# Reading a Helix-and-Loop Interface, One Mutation at a Time

The surface at issue is a mixed one. Nonpolar side chains line two helical stretches of the target, an acidic residue sits among them, and loops and a lysine-bearing strand lie to one side. The target is a CENP-V/GFA domain-containing protein from an ascomycete fungus, and its sequence may be only one domain of the whole protein.

Target sequence: MRTGYCEVPHTDRGNHSVAGIVTDEFLDFSASRGNDLRQAGLTNGCKWCLCVSRWKEAFDARTGDADPKVPKVVLRATNESALKGVPIDALTKFAVDAEAPNATSSS

The 68-residue minibinder covers the target's L75 to L83 region, which includes E80, and the neighboring I88 to T92 helix. It also reaches the loop around Y5, the strand residue K47 and the stretch from D97 to N102.

Starting binder sequence: RRFQKGKYSRLYLRANFYLYTKQYKAEKAEAEKKGDKAAIEKLEKDYKEYKDDYEEALAEAPNALPFQ

Co-folded model of the target and the binder:
Amino acid sequence: MRTGYCEVPHTDRGNHSVAGIVTDEFLDFSASRGNDLRQAGLTNGCKWCLCVSRWKEAFDARTGDADPKVPKVVLRATNESALKGVPIDALTKFAVDAEAPNATSSS
Amino acid sequence: RRFQKGKYSRLYLRANFYLYTKQYKAEKAEAEKKGDKAAIEKLEKDYKEYKDDYEEALAEAPNALPFQ
């Protein structure tokens, strides 16, 4: 699936800044909230630049930090504009590319 | 140096800084509890080097990299 940057141009009313990897659980949950991304062709495992508020809905509804409804986040591809809608610790908690402390040997 | 040019987005760097700083504070507090002055000095030196590298990288980092 070809995805560009989560660039968030001026015309992006939704702030589609969160580079997320969707799950069936997220797709079900978000559809129940009026955001049916399966109609856009998304399936489990698809990469998508999510509206930050929709990601936050799933995050706020989580039953724990292992809840599959919260899409994993790819920080390197997530636009900094996401911080307008969620704190950095929320994004980091679900990031696939957050490095553990003291993993600074890579450069 | 620590952060290769072009490999890291602004958000990645800010998250890395957030995590590194949390660990630094925890380790420093433990060293202070033990009165381990050498550990405190090393932690502070390493943190300053890290923060300098972070600030340099952040200044050139793009808002996002390709979602691939």

In this design, the binder's first helix supplied L11, Y12, Y18 and the arginines R10 and R14, while its C-terminal loop, N63 to Q68, lay along Y5, R76 and K47. Every structure and every verdict on binding here came from computation; nothing was tested at the bench. Each round changed the running best, which was replaced only when a variant was predicted to do better.

## Round 1: R2Y

The mutation R2Y, in the binder's N-terminal loop, came out behind in the prediction. Neither the arginine nor the tyrosine held a lasting contact with the target. The one recorded loss was far away in sequence, where the backbone of the binder's Q68 gave up its hydrogen bond to the target's K47. The contacts do not show why a change at position 2 should matter, so the cause stays open.

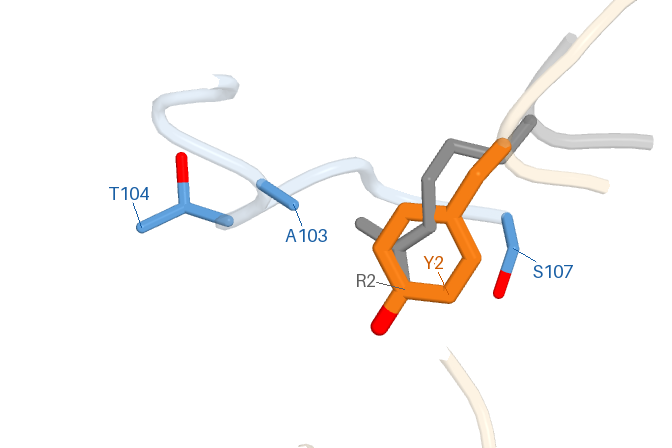
R2Y, with the old side chain in gray, the new one in orange and the target's A103, T104 and S107 in blue. In every panel, a dashed line is a polar contact in that particular model; some don't hold up in repeat predictions, and the text doesn't count them.

## Round 2: R10L

With R10L, on the binder's first helix, predicted affinity fell. R10 had lain against the target's E80 and formed a salt bridge with it. L10 still touched E80 but could not pair with its charge, and that loss probably outweighed the new contacts nearby, such as L11 against E80 and A15 against T92. The running best kept its arginine.

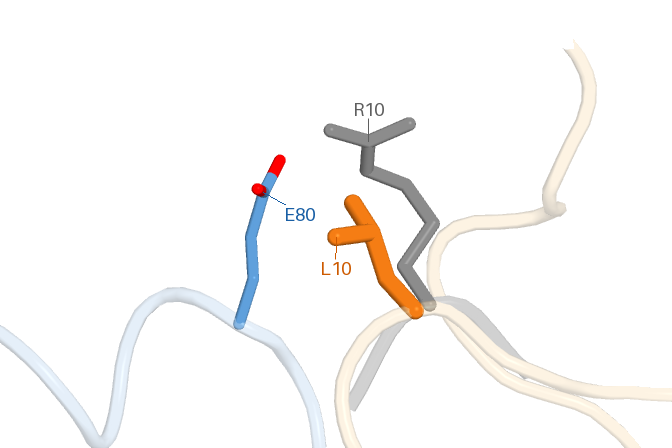
R10L beside the target's E80.

## Round 3: L11K and Y12Q

Two neighbors on the first helix changed together, L11K and Y12Q, and the pair was predicted to impair binding severely. L11 had been buried against the target's L75, T78, L83 and I88. Y12 had covered L75, D97 and E99, with a hydrogen bond to E99. The model could not place the variant reliably on the target, so its new contacts cannot be read. A charged lysine is a poor match for a largely nonpolar patch, which may be part of the reason, but the two changes were never separated.

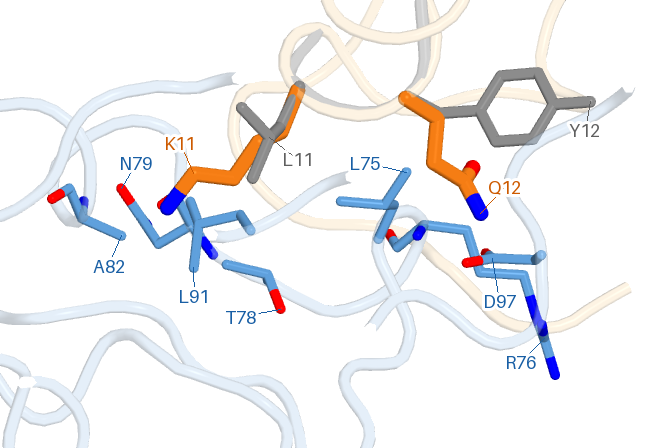
L11K and Y12Q laid onto the earlier design's pose, near the target's L75, R76, T78, N79, A82, L91 and D97.

## Round 4: Y50V and A64Y

Y50V, on the second helix, and A64Y, in the C-terminal loop, were tried together and were less likely to bind, by the model. Position 50 had no lasting contact before or after. A64 had only grazed the target's Y5, C6, R76, A77, T78 and N79, whereas Y64 pressed against Y5, C6 and E7. More contact did not bring a better prediction; the bulky ring may have fitted poorly in a place that alanine filled lightly, though Y50V could have contributed.

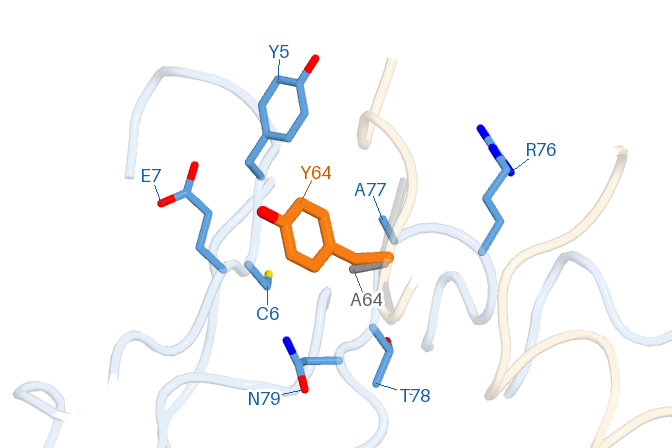
A64Y near the target's Y5, C6, E7, R76, A77, T78 and N79.

## Round 5: R2F

R2F returned to the N-terminal loop, and it too came out behind. F2, like R2 before it, made no lasting contact. Elsewhere, the binder's F67 shifted, losing the target's G20 and W48 and gaining G4, while A64 settled against Y5. As with tyrosine, the contacts leave the result unexplained.

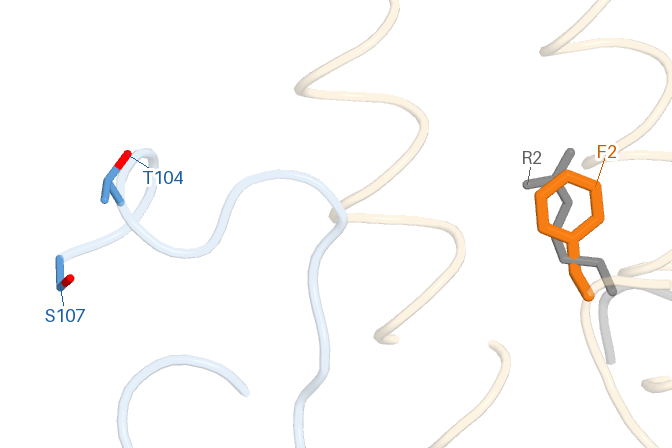
R2F, with the target's T104 and S107 nearby.

## Round 6: Y18F

Y18F removed a single hydroxyl group from the first helix, and the prediction was plainly worse. Both aromatic rings rested against the target's I88 and D89, so the local contacts looked unchanged. The recorded losses were in the C-terminal loop, where F67 left G20 and W48 and the backbone of Q68 lost its hydrogen bond to K47. The missing hydroxyl is the only chemical difference, but the contacts do not show what it had been doing.

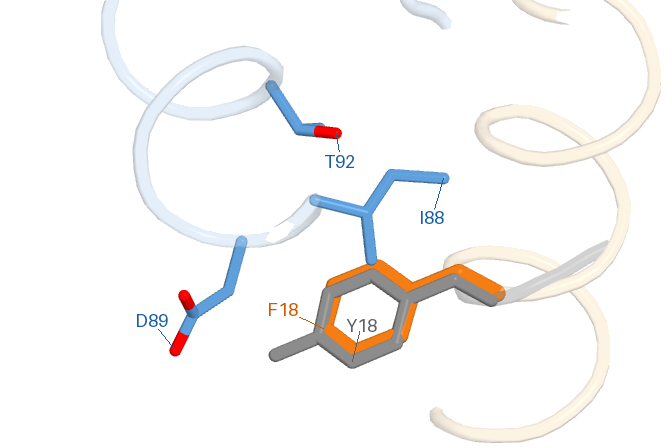
Y18F against the target's I88, D89 and T92.

## Round 7: N16A and L65M

N16A, on the first helix, and L65M, in the C-terminal loop, together lowered predicted affinity. Position 16 merely brushed the target's E99 in both versions. At position 65 the backbone pairing with the target's R76 survived, but the side-chain contact with R76 did not. Methionine's more flexible chain may have settled less firmly there than leucine, although the pairing with N16A leaves that uncertain.

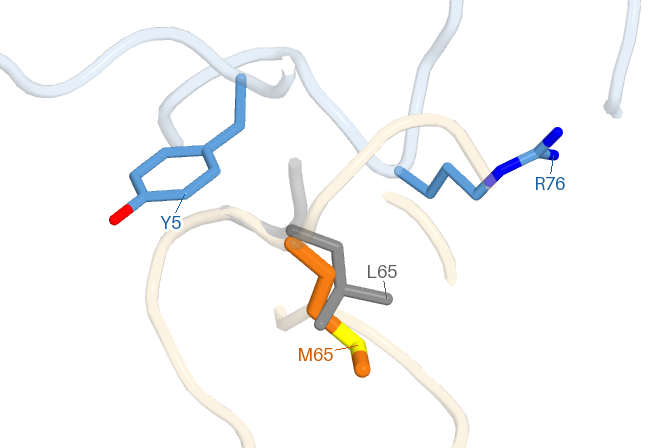
L65M near the target's Y5 and R76.

## Round 8: A64D

A64D, tested alone, was predicted to impair binding. D64 gained what looks like a useful contact, a hydrogen bond to the target's N79, and it lay against A77. The likely cost was placing a charged group where small, uncharged alanine had sat close to nonpolar atoms. A new hydrogen bond is not automatically a net gain.

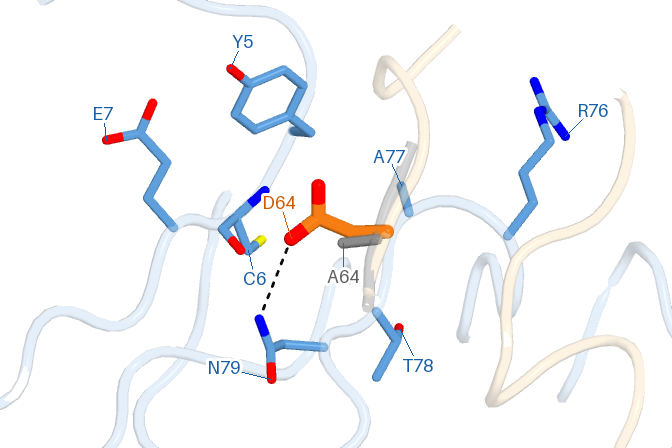
A64D near the target's Y5, C6, E7, R76, A77, T78 and N79.

## Round 9: N63R

N63R, also in the C-terminal loop, left the design less likely to bind, by the model. N63 had made only light contact with the target's T78, N79 and E80. R63 formed a hydrogen bond to N79 and a salt bridge with E80, yet Y12 lost its hydrogen bond to E99, and F67 lost G20 and W48. Since the binder's R10 and R14 already paired with E80, a third positive charge may have added little.

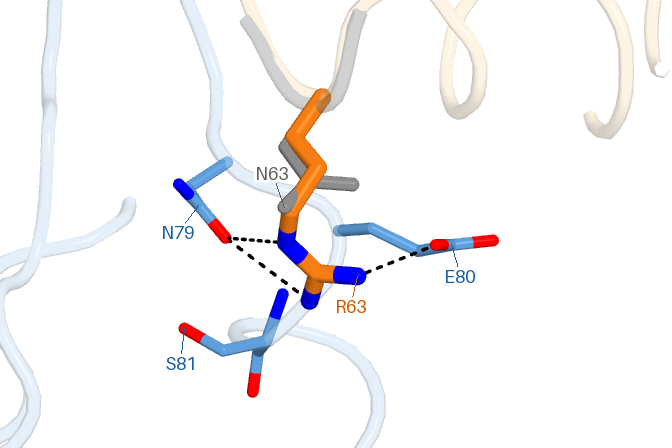
N63R beside the target's N79, E80 and S81.

## Round 10: S9P

S9P, in the loop just before the first helix, brought a steep drop in predicted affinity. The side chain of S9 had made hydrogen bonds to the target's backbone at L75 and R76. P9 still touched R76 but has no hydroxyl group with which to replace those bonds, a plausible reason for the size of the fall. New contacts from Y12 to R76 and from A64 to Y5 did not make up for it.

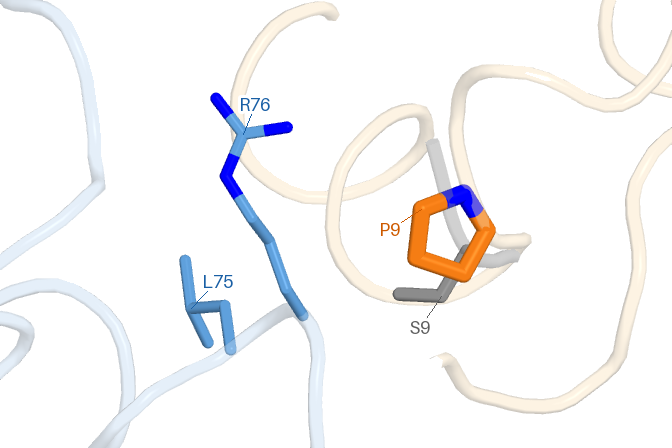
S9P beside the target's L75 and R76.

## Round 11: N63F and P66M

N63F and P66M, both in the C-terminal loop, came out far behind in the prediction. F63 touched T78, N79 and E80 as lightly as N63 had, while M66 kept P66's contact with Y5 and added T3. Meanwhile F67 moved off G20 and W48, and Q68 lost its backbone hydrogen bond to K47. An exposed phenylalanine with little to cover is one possible fault, but the round cannot divide the blame.

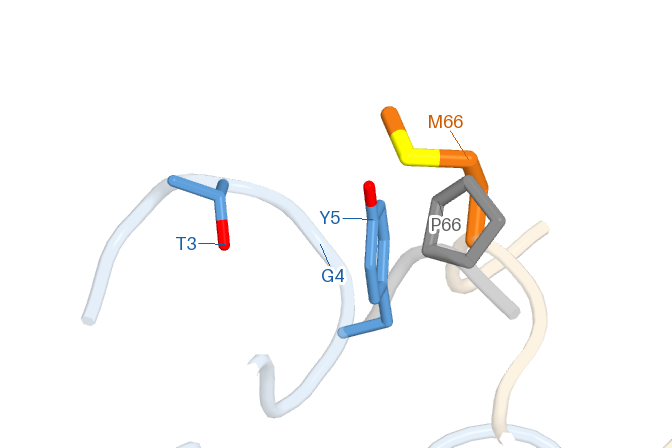
P66M near the target's T3, G4 and Y5.

## Round 12: L11M and E27K

L11M and E27K, both on the first helix, came out ahead in the prediction, and the double mutant became the running best. M11 kept the target's L75, T78 and L83, gave up I88, and reached N79 and E80. Methionine is nonpolar like leucine but more flexible, which may have helped it follow this surface. E27 had only skimmed N102, and K27 made no lasting contact. In addition, the side chain of N63 now formed a hydrogen bond to the backbone of E80, and A64 rested against Y5. Neither mutation was tested alone, so the gain belongs to the pair.

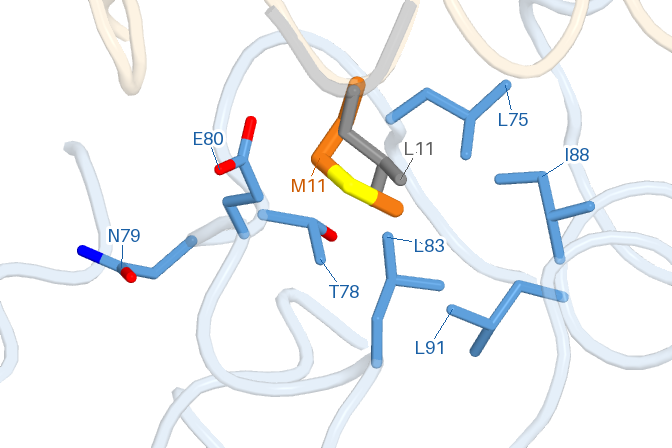
L11M near the target's L75, T78, N79, E80, L83, I88 and L91.

## Round 13: R14L and A64F

Against the new running best, R14L and A64F together were predicted to impair binding badly. R14 had held a salt bridge with the target's E80 and lain against E80, L83 and I88; L14 only skimmed all three. F64 swapped A64's contact with A77 for one with E7 while keeping Y5, and N63 lost its hydrogen bond to E80's backbone. Losing a charge partner for E80 probably hurt, but the larger side chain at 64 may also have counted.

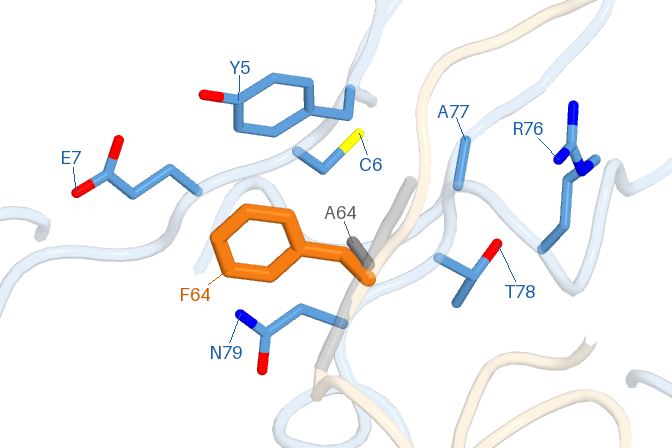
A64F near the target's Y5, C6, E7, R76, A77, T78 and N79.

## Round 14: F67E

F67E, near the binder's C-terminus, was predicted to improve binding, and it was carried forward. F67 had lain against the target's G4, A19, K47, V74 and A77. E67 touched fewer residues, K47 and V74, but added a salt bridge with K47 and kept the backbone pairing with G4. Opposite charges meeting at K47 offer a sensible explanation, and because the mutation stood alone, the predicted gain can be credited to it. K7 and S9 also gained hydrogen bonds to R76, the first through its backbone and the second through its side chain.

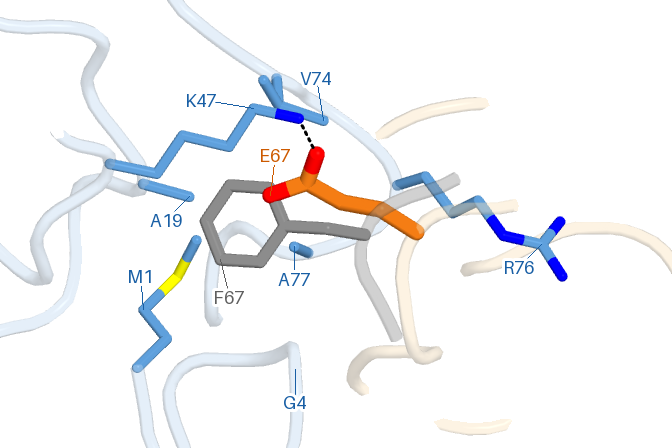
F67E near the target's M1, G4, A19, K47, V74, R76 and A77.

## Round 15: N63F and L65H

N63F and L65H sent predicted affinity down sharply. N63's side-chain hydrogen bond to the backbone of E80 disappeared, and F63 lay against Y5 instead. H65 kept the backbone pairing with R76 but lost leucine's side-chain contact. Phenylalanine cannot replace asparagine's polar bond, which may explain part of the fall; the two changes remain entangled.

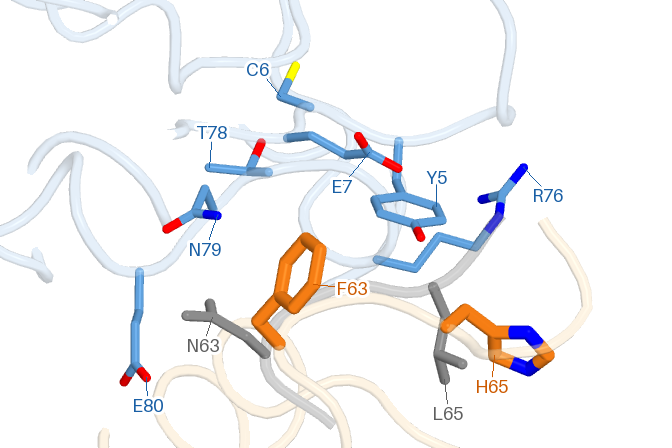
N63F and L65H near the target's Y5, C6, E7, R76, T78, N79 and E80.

## Round 16: A15L and A64E

A15L, on the first helix, and A64E, in the C-terminal loop, made the design much less likely to bind, by the model. A15 had sat against the target's L75 and T92, and A64 against Y5 and A77. The variant had no dependable predicted placement, so neither new side chain can be interpreted. Both replacements were larger than alanine, and crowding is a reasonable suspicion, no more.

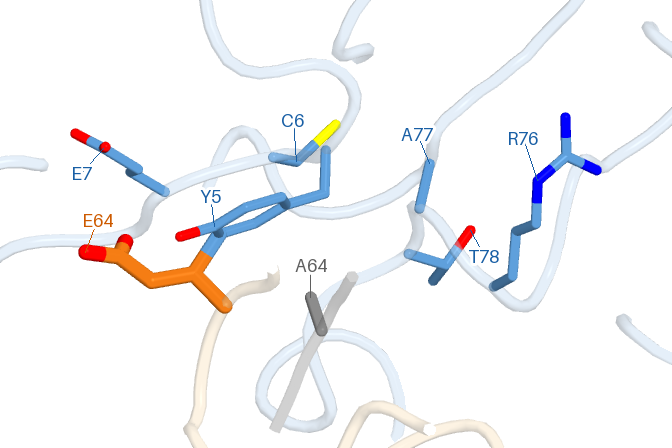
A64E near the target's Y5, C6, E7, R76, A77 and T78.

## Round 17: Q23D and A64I

Q23D, on the first helix, and A64I, in the C-terminal loop, fell far behind the running best. D23 kept Q23's contact with the target's P101. I64 kept Y5 and A77 and added E7, but the hydrogen bonds from K7 and S9 to R76 were lost, as was P66's contact with G4. The bulkier side chain at 64 may have disturbed the loop's fit, though Q23D was never isolated.

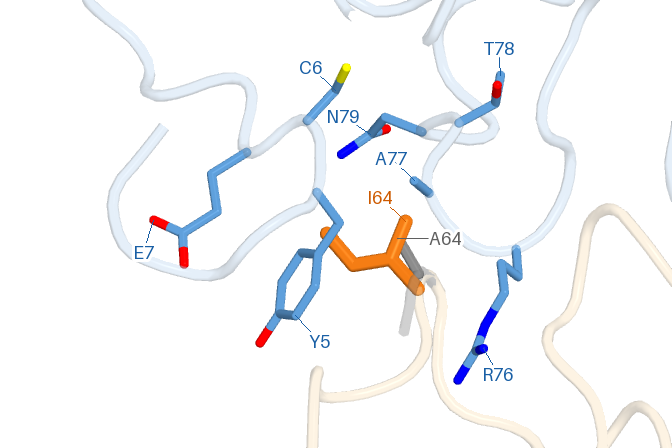
A64I near the target's Y5, C6, E7, R76, A77, T78 and N79.

## The design that remained

The best design overall was the one from round 14, carrying L11M, E27K and F67E. It was predicted to bind far better than the start, with a confidently modelled interface.

Final binder sequence: RRFQKGKYSRMYLRANFYLYTKQYKAKKAEAEKKGDKAAIEKLEKDYKEYKDDYEEALAEAPNALPEQ

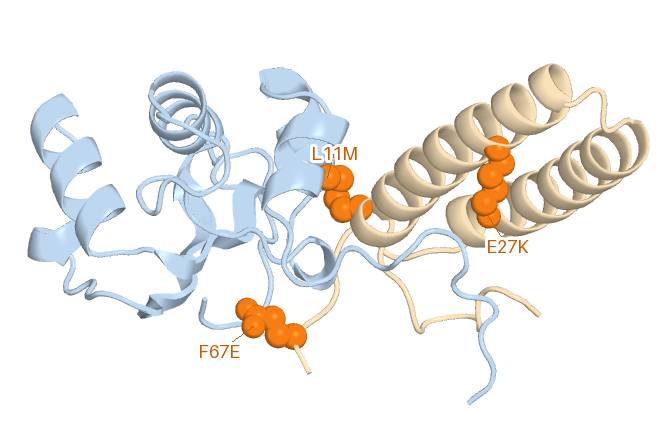
The whole final complex, with the target in pale blue, the binder in pale orange and the side chains that differ from the start as orange spheres.

## What this target wants from a binder

The predictions favored charge where the target offered an opposite charge. Arginine at binder position 10 suited E80, and losing it alone was unfavorable; R14 appeared to serve the same residue, though it was tested only alongside A64F. Glutamate at 67 suited K47 better than phenylalanine did. More charge was not always better, since N63R gained a salt bridge with E80 and still fell behind.

Along the nonpolar side of the first helix, position 11 seemed to want a flexible, uncharged side chain. Methionine appeared in a favorable pair and lysine in a very unfavorable one. Y12 and A15 looked worth keeping, but each was changed only in company. Y18 was favored over phenylalanine for reasons the contacts did not reveal.

The loops called for restraint. S9 was strongly favored over proline, in keeping with its hydrogen bonds to the target's backbone. Asparagine at 63 outperformed arginine, and phenylalanine there appeared only in poor pairs. At 64, small alanine was favored over every replacement: aspartate failed alone, while tyrosine, phenylalanine, glutamate and isoleucine fell behind in pairs. Leucine at 65 and proline at 66 were also best left alone, with the same caution about paired changes.

Position 2 favored arginine over either aromatic tried, without a visible reason. The separate effects of changes at 16, 23, 27 and 50 remain unknown. The broad lesson is to match E80 and K47 with opposite charge, keep position 11 nonpolar, keep 64 small, and not to assume that an added contact means a better predicted binder.